Nanobody variants against the thioesterase THEM4

The target is a bacterial acyl-coenzyme A thioesterase, THEM4: MVEKRFEEIVQRITNPRELRLNNMLDPYFLGADEEEQTSEILFCTQDWERNQRNEIHGGAIASMFDTAMGVTAAAFGTGNVSTADLQVSFIRPFLSGAFIFATQITSIGKTLIRATCVAREKQSGKIVATASGTFVPFKK

The starting binder is a nanobody: QLQLVESGGGLVQAGGSMRLSCAASRNVKRYIVGWHRQAPGKQRELVAKILYDSTKYADSVKGRFTISRDNTKNTVYLQMNSLKVEDTAVYYCAATRLVGNKYYWGQGTQVTVSS

Structure prediction before any mutation:
């Protein structure tokens, strides 16, 4: 059941009529565990995301974290969230390839949903960055 | 919790082949799963690991060993070909989640390669 909610949310944010950050980032849902409240979302690096040194820009990585944790908070929450805070620790450069963003929901309350996320290079499994975030559920 | 049970070990002649199995108590598609080995008097070392469709091998086994996964059976395999006496060890299956730092270990299976 939670996988369908993830698929619906990812579809909604990646198929807008106009070009938006989320469809440019091109997230791909890999899977979730309802009991553990975890998820994995894949991002493949793209040229527009690179800085002047040809590494993935820290702002693009932060946006990937925001998308991964936000989709996860929305899926386990009420379907819609806004980011209240986002903290990212960069460990290794993101060069090229596929990266898995694995999210753990750490708490769900009436007002706030908190999560942590680990970004790993898919081929090596090495951790390249970590993040935490706080998300505010809302209804449309 | 995740439980791992290895099987398929035994005695084999040098140059032979053997397939190890690691049966998991639940689906491990979203885990990093690996084979480690410990020879007598040596430290435990990574042999091979798999994350989704990505694999990595120790240099000493590249081209001879293949890790694979059957998610319908919750089982990870290590196909070992062209076995050498130096491959003699207890082989352990290990798994970890992509978020968190908990490792799950099997009890191990003995592989003995005779000349």
């Amino acid at each position: 059941m939670v996988e369908k909610r993830f698929e619906e949310i990812v579809q909604r944010i990646t198929n807008p009529r106009e070009l938006r950050l989320n469809n440019m980032l091109d997230p791909y849902f890999l899977g979730a565990d309802e009991e553990e409240q975890t998820s994995e979302i894949l991002f493949c690096t793209q040229d527009w995301e690179r800085n002047q040194r040809n590494e993935i820009h820290g702002g693009a990585i932060a946006s990937m974290f925001d998308t991964a944790m936000g989709v996860t908070a929305a899926a386990f929450g009420t379907g819609n969230v806004s980011t209240a805070d986002l903290q990212v620790s960069f460990i290794r450069p993101f060069l090229s390839g596929a990266f898995i963003f694995a999210t753990q929901i750490t708490s769900i309350g009436k007002t706030l949903i908190r999560a942590t996320c680990v970004a790993r290079e898919k081929q090596s499994g090495k951790i390249v960055a970590t993040a935490s975030g706080t998300f505010v559920p809302f209804k449309k | 919790q995740l439980q791992l049970v290895e099987s398929g070990g035994g005695l084999v002649q040098a140059g032979g082949s053997m397939r190890l199995s690691c049966a998991a108590s639940r689906n491990v598609k979203r885990y990093i799963v690996g084979w480690h080995r410990q020879a007598p008097g040596k430290q435990r070392e990574l042999v091979a690991k798999i994350l989704y469709d990505s694999t990595k091998y120790a240099d000493s086994v590249k081209g001879r060993f293949t890790i694979s996964r059957d998610n319908t059976k919750n089982t990870v395999y290590l196909q070992m070909n062209s076995l050498k006496v130096e491959d003699t060890a207890v082989y352990y299956c290990a798994a970890t989640r992509l978020v968190g730092n908990k490792y799950y270990w099997g009890q191990g299976t003995q592989v003995t390669v005779s000349s």

The site combines strands of the target, including L30 to D33, T38, E40, I100, A102 to Q104 and R120, with loops carrying E36 and K122 to G125. Target D33, E36 and E40 form an acidic patch facing the binder's CDR1 and CDR3 loops, while CDR2 meets the hydrophobic L30 and I100 and the K122 loop. Residues are numbered sequentially along each chain, not by an antibody scheme. All structures and binding effects here come from prediction, and none has been measured. Each round edits the best design so far, called the template.

Round 1 makes R30H in CDR1, where the arginine lies against target G31 and A32, hydrogen-bonds to the A32 backbone and forms a salt bridge with E40. The variant ranks worse, and it cannot be placed on the target with confidence. Histidine is shorter and mostly neutral, so this particular template may depend on the arginine's reach or charge.

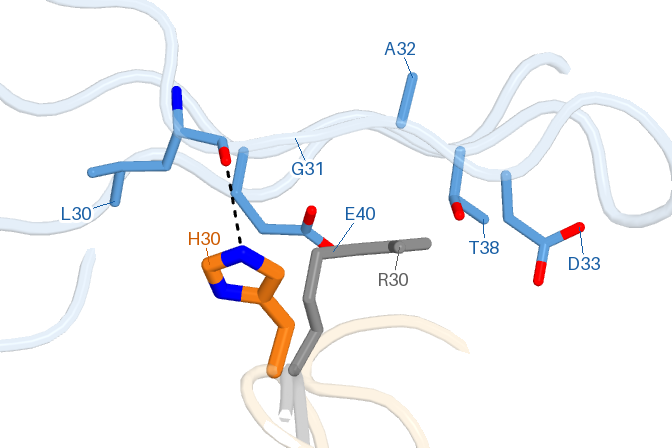
R30H, with the old side chain in gray, the new one in orange, and target L30, G31, A32, D33, T38 and E40 in blue. Throughout, dashed lines are the polar contacts of just the one model drawn; the text goes by what most predictions agree on, which may be fewer bonds.

Round 2 tries I32P at a CDR1 residue that only grazes target R120. The edit is computed to be unfavorable, and no reliable pose emerges. With so little contact to lose, the likelier cause is the backbone: proline removes an amide hydrogen and restricts the shapes the chain can take.

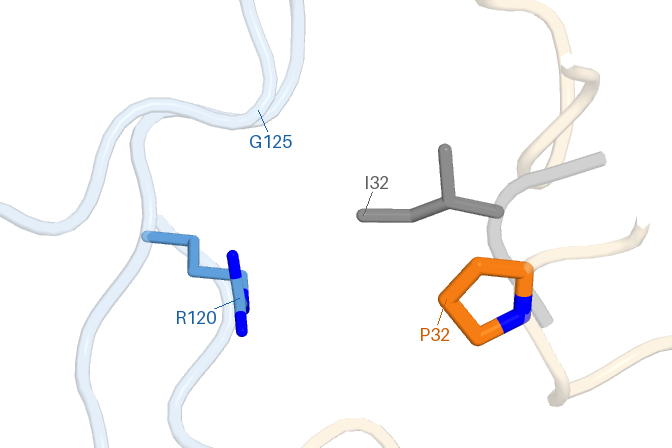
I32P beside target R120 and G125.

In round 3, L51I changes a CDR2 leucine that rests on target I100 and K122. Predicted binding is much stronger, and the edit enters the template. The isoleucine itself only brushes target I100 and K122 to G125, but binder Y52 gains a hydrogen bond to target E40, and binder S54 now packs against and hydrogen-bonds to target K122. Meanwhile binder L98 loses its packing against target I100, A102 and R120. Isoleucine branches next to the backbone, which may shape CDR2 so that its neighbors sit better.

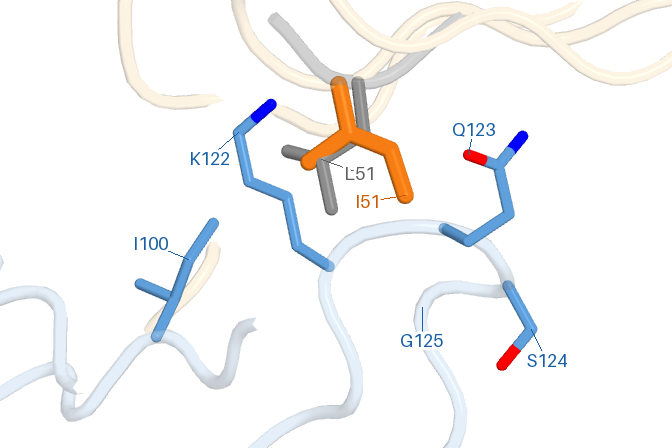
L51I with target I100 and K122 to G125.

Round 4 applies R30H to the new template, in which the arginine keeps its earlier contacts and also pairs with target D33. The edit is predicted to weaken binding greatly, and the complex has no dependable geometry. In this background, salt bridges to the acidic patch may be helping to hold CDR1 in place.

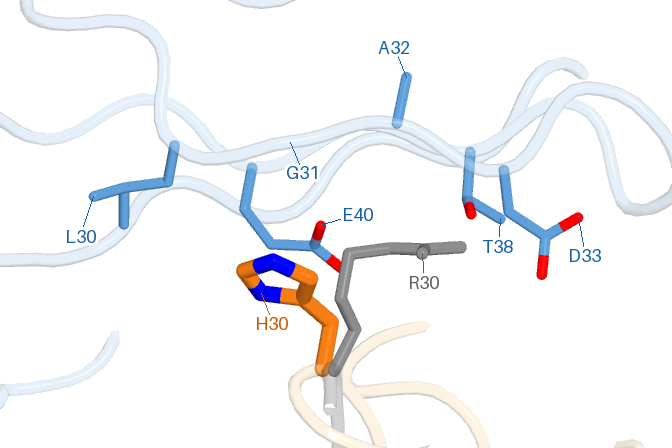
R30H with target L30 to D33, T38 and E40.

Round 5 makes I51V, trimming the isoleucine that lightly touches target I100 and the K122 loop. It ranks far worse. Valine keeps only faint contact with target K122 and G125. Since valine shares isoleucine's branching and leucine its size, the position seems to need both, though such light contacts do not explain the size of the effect.

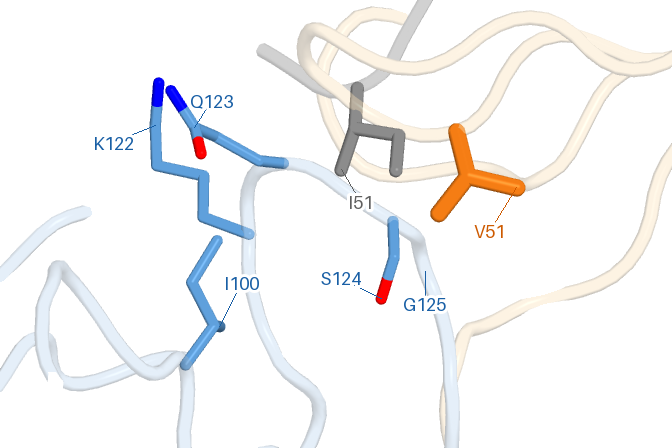
I51V with target I100 and K122 to G125.

Round 6 moves to CDR3 with R97K, where the arginine forms a salt bridge with target E36 and a hydrogen bond with Q104. The edit is predicted to be harmless but brings no clear gain, so the template keeps R97. Lysine preserves the salt bridge and drops the hydrogen bond, suggesting that the positive charge matters more.

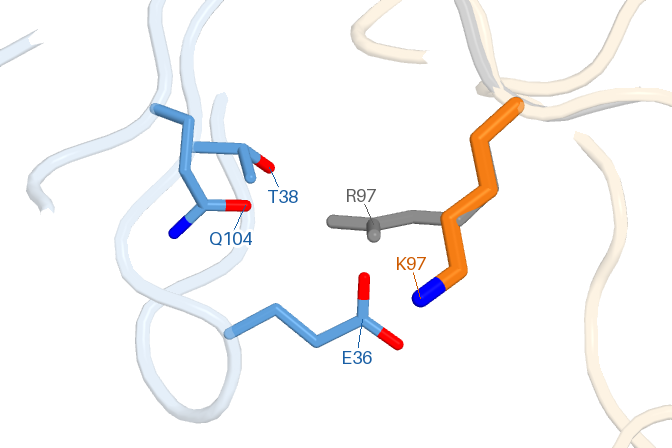
R97K near target E36, T38 and Q104.

In round 7, L98W replaces a CDR3 leucine that leans on target E40 and hydrogen-bonds through its backbone to R120. Predicted binding is much weaker, with no trustworthy pose to inspect. The large indole ring may not fit here without pulling the binder's backbone away from target R120.

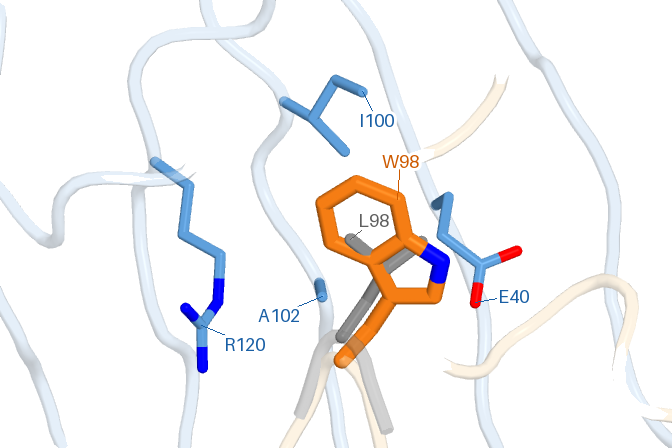
L98W among target E40, I100, A102 and R120.

Round 8 combines R26Y/Y52N. In CDR1, R26 forms a salt bridge with target E36, and in CDR2, Y52 covers target L30 and I100 and hydrogen-bonds to E40. The pair is computed to be strongly unfavorable, and the binder's placement becomes uncertain. One edit removes a charge and the other an aromatic surface, so either or both could be responsible.

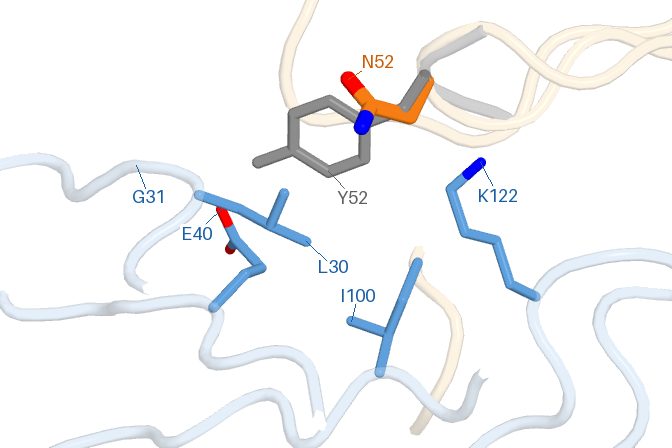
Y52N, overlaid on the template's pose, with target L30, G31, E40, I100 and K122.

Round 9 edits adjacent CDR2 residues with D53Y/S54T. The aspartate pairs with target K122, while the serine hydrogen-bonds to that lysine and sits against it and Q123. This variant ranks far worse and yields no convincing pose. Tyrosine cannot make the salt bridge, and threonine's extra methyl may crowd the target loop, but the two effects cannot be separated.

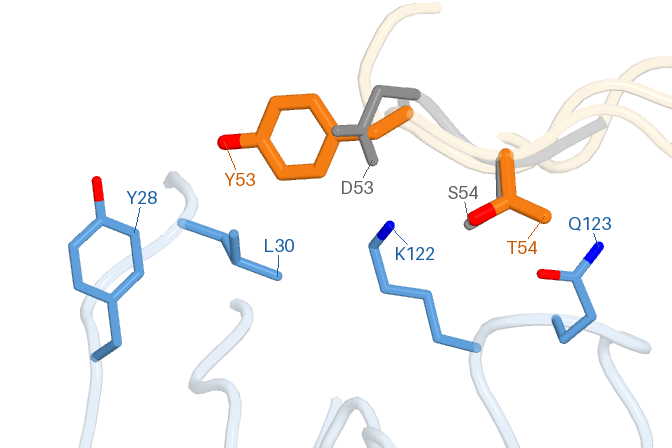
D53Y/S54T, overlaid on the template's pose, with target Y28, L30, K122 and Q123.

Round 10 makes S54V alone, at the same serine beside target K122 and Q123. The edit is predicted to be very harmful. Its contacts cannot be assigned reliably, but valine has no hydroxyl for the hydrogen bond and adds branched bulk, so a small polar residue probably suits this spot.

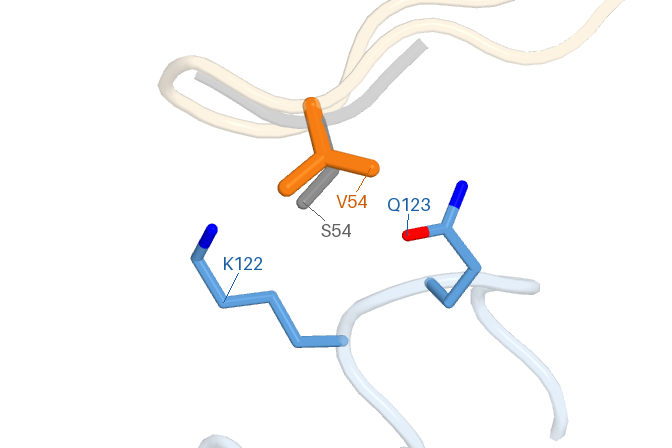
S54V, overlaid on the template's pose, with target K122 and Q123.

Round 11 tries D53E, lengthening the side chain that pairs with target K122. Predicted binding is far weaker, and the pose is unresolved. The charge is unchanged, which points to geometry: an extra methylene may misplace the carboxylate or disturb the CDR2 turn.

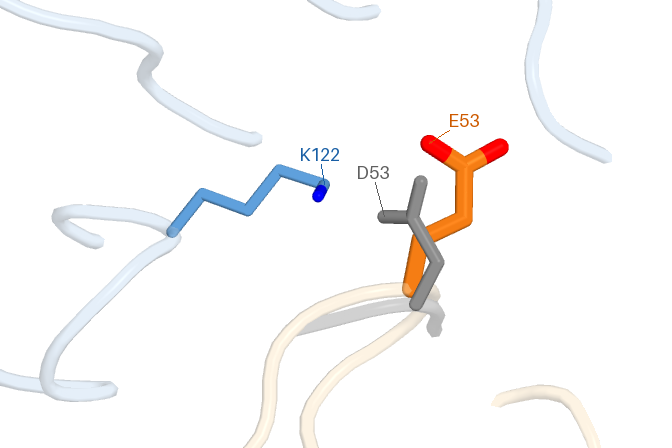
D53E, overlaid on the template's pose, with target K122.

In round 12, K56E reverses the charge of a CDR2 residue that just reaches target Q123. The edit is predicted to strengthen binding and is carried forward. The glutamate settles against target S124, and binder R30 shifts its hydrogen bond from the backbone of target A32 to that of T38. No new salt bridge appears, but a negative charge may be more welcome than a positive one near the loop bearing target K122.

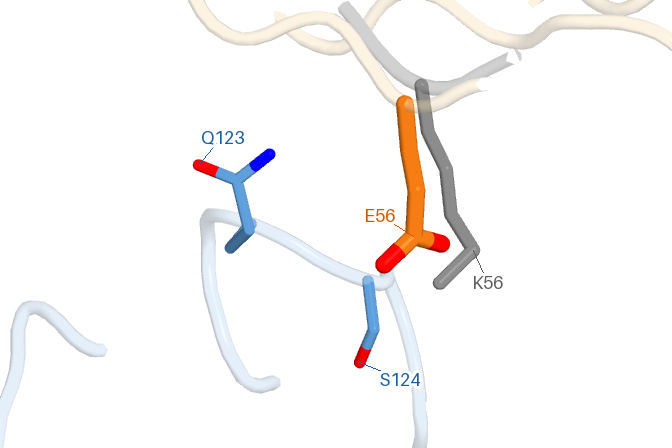
K56E beside target Q123 and S124.

Round 13 makes R97W, replacing the CDR3 arginine paired with target E36. It is computed to be highly unfavorable, leaving no well-defined complex. Lysine is tolerated here and tryptophan is not, which fits a need for positive charge, although the ring's bulk could also contribute.

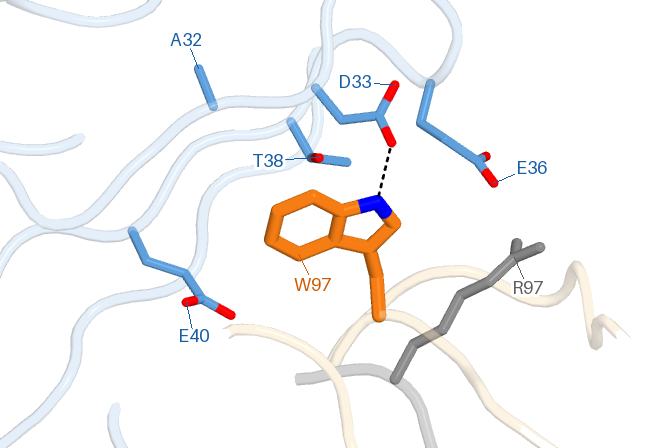
R97W with target A32, D33, E36, T38 and E40.

Round 14 combines R30H/K102D. Binder R30 now lies against target A32, D33 and E40, forms salt bridges with both acids and hydrogen-bonds to T38, while binder K102, in CDR3, has no lasting contact with the target. The pair ranks better and becomes the template. The histidine fits against target G31, A32, D33 and E40 and hydrogen-bonds to E40 and the A32 backbone, whereas D102 has no steady partner either.

Neither edit can take the credit alone. R30H is unfavorable by itself in earlier templates, but here it has both E56 and D102 for company. The binder's altered charge may let it sit in a way that suits histidine, though the contacts do not explain the reversal.

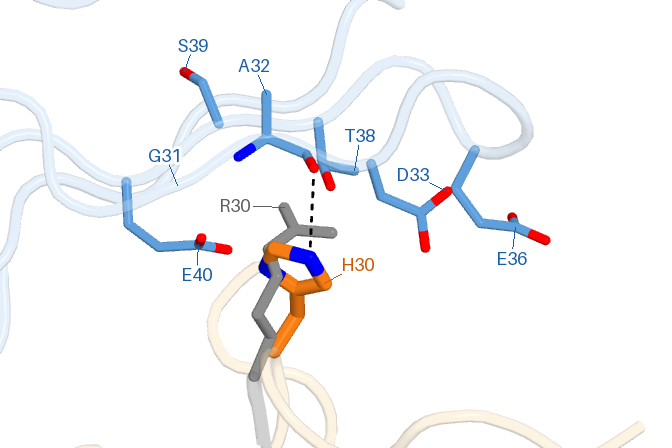
R30H with target G31 to D33, E36 and T38 to E40.

Round 15 tries R26F/I51F. Binder R26 forms salt bridges with target D33 and E36, and binder I51 skims target I100 and the K122 loop. Together the edits are predicted to weaken binding sharply, and no pose can be trusted. Losing the charge at the acidic patch or putting a ring where isoleucine fits could each account for this.

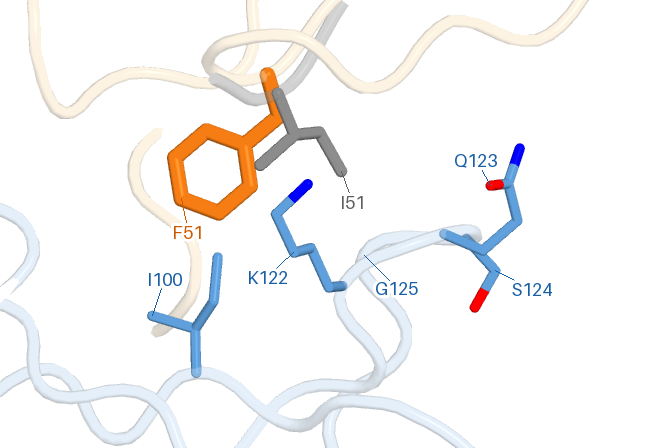
I51F, overlaid on the template's pose, with target I100 and K122 to G125.

The best design overall carries R30H/L51I/K56E/K102D, ranks far better than the start and has a confidently predicted interface. Its sequence is: QLQLVESGGGLVQAGGSMRLSCAASRNVKHYIVGWHRQAPGKQRELVAKIIYDSTEYADSVKGRFTISRDNTKNTVYLQMNSLKVEDTAVYYCAATRLVGNDYYWGQGTQVTVSS

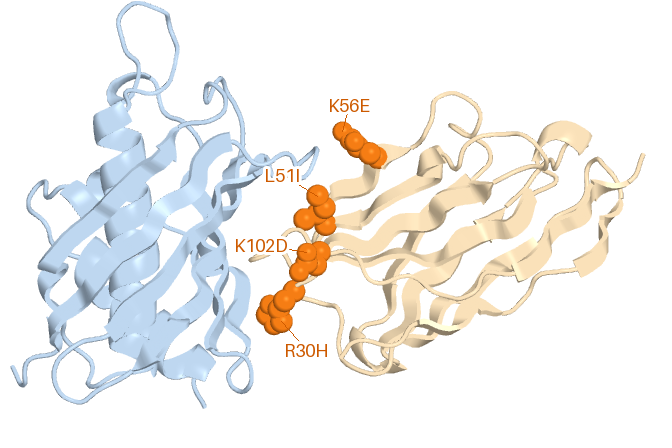
The whole final complex, with the target in pale blue, the binder in pale orange and the side chains that differ from the start as orange spheres.

At the target's acidic patch, the predictions favor positive charge facing E36. Arginine or lysine serves at binder position 97, and arginine at 26 also reaches target D33, though that position is changed only in paired edits. Binder position 30 appears to need a side chain that can lie along target G31 to D33 and make a polar contact with E40. Arginine is preferred in the early templates, and histidine does well only in the design that also has E56 and D102.

Along the target's K122 loop, the predictions favor a closely fitted CDR2: isoleucine at 51 over leucine or valine, aspartate at 53 over glutamate, serine at 54 over valine, and glutamate at 56 over lysine. The best design also keeps binder Y52 against target L30 and E40, while binder K49 and T55 hydrogen-bond to target S124 and Q123, respectively. In CDR3, V99 rests on target T38 and A102 to Q104, and the backbones of binder R97, L98 and G100 hold target R120.

The changes to avoid, by these predictions, are proline at binder position 32 and new aromatic bulk at the interface. Tryptophan at 97 or 98 ranks far worse, as does every paired edit that introduces tyrosine or phenylalanine. Even conservative edits deserve care in CDR2, where a single carbon can greatly change predicted binding.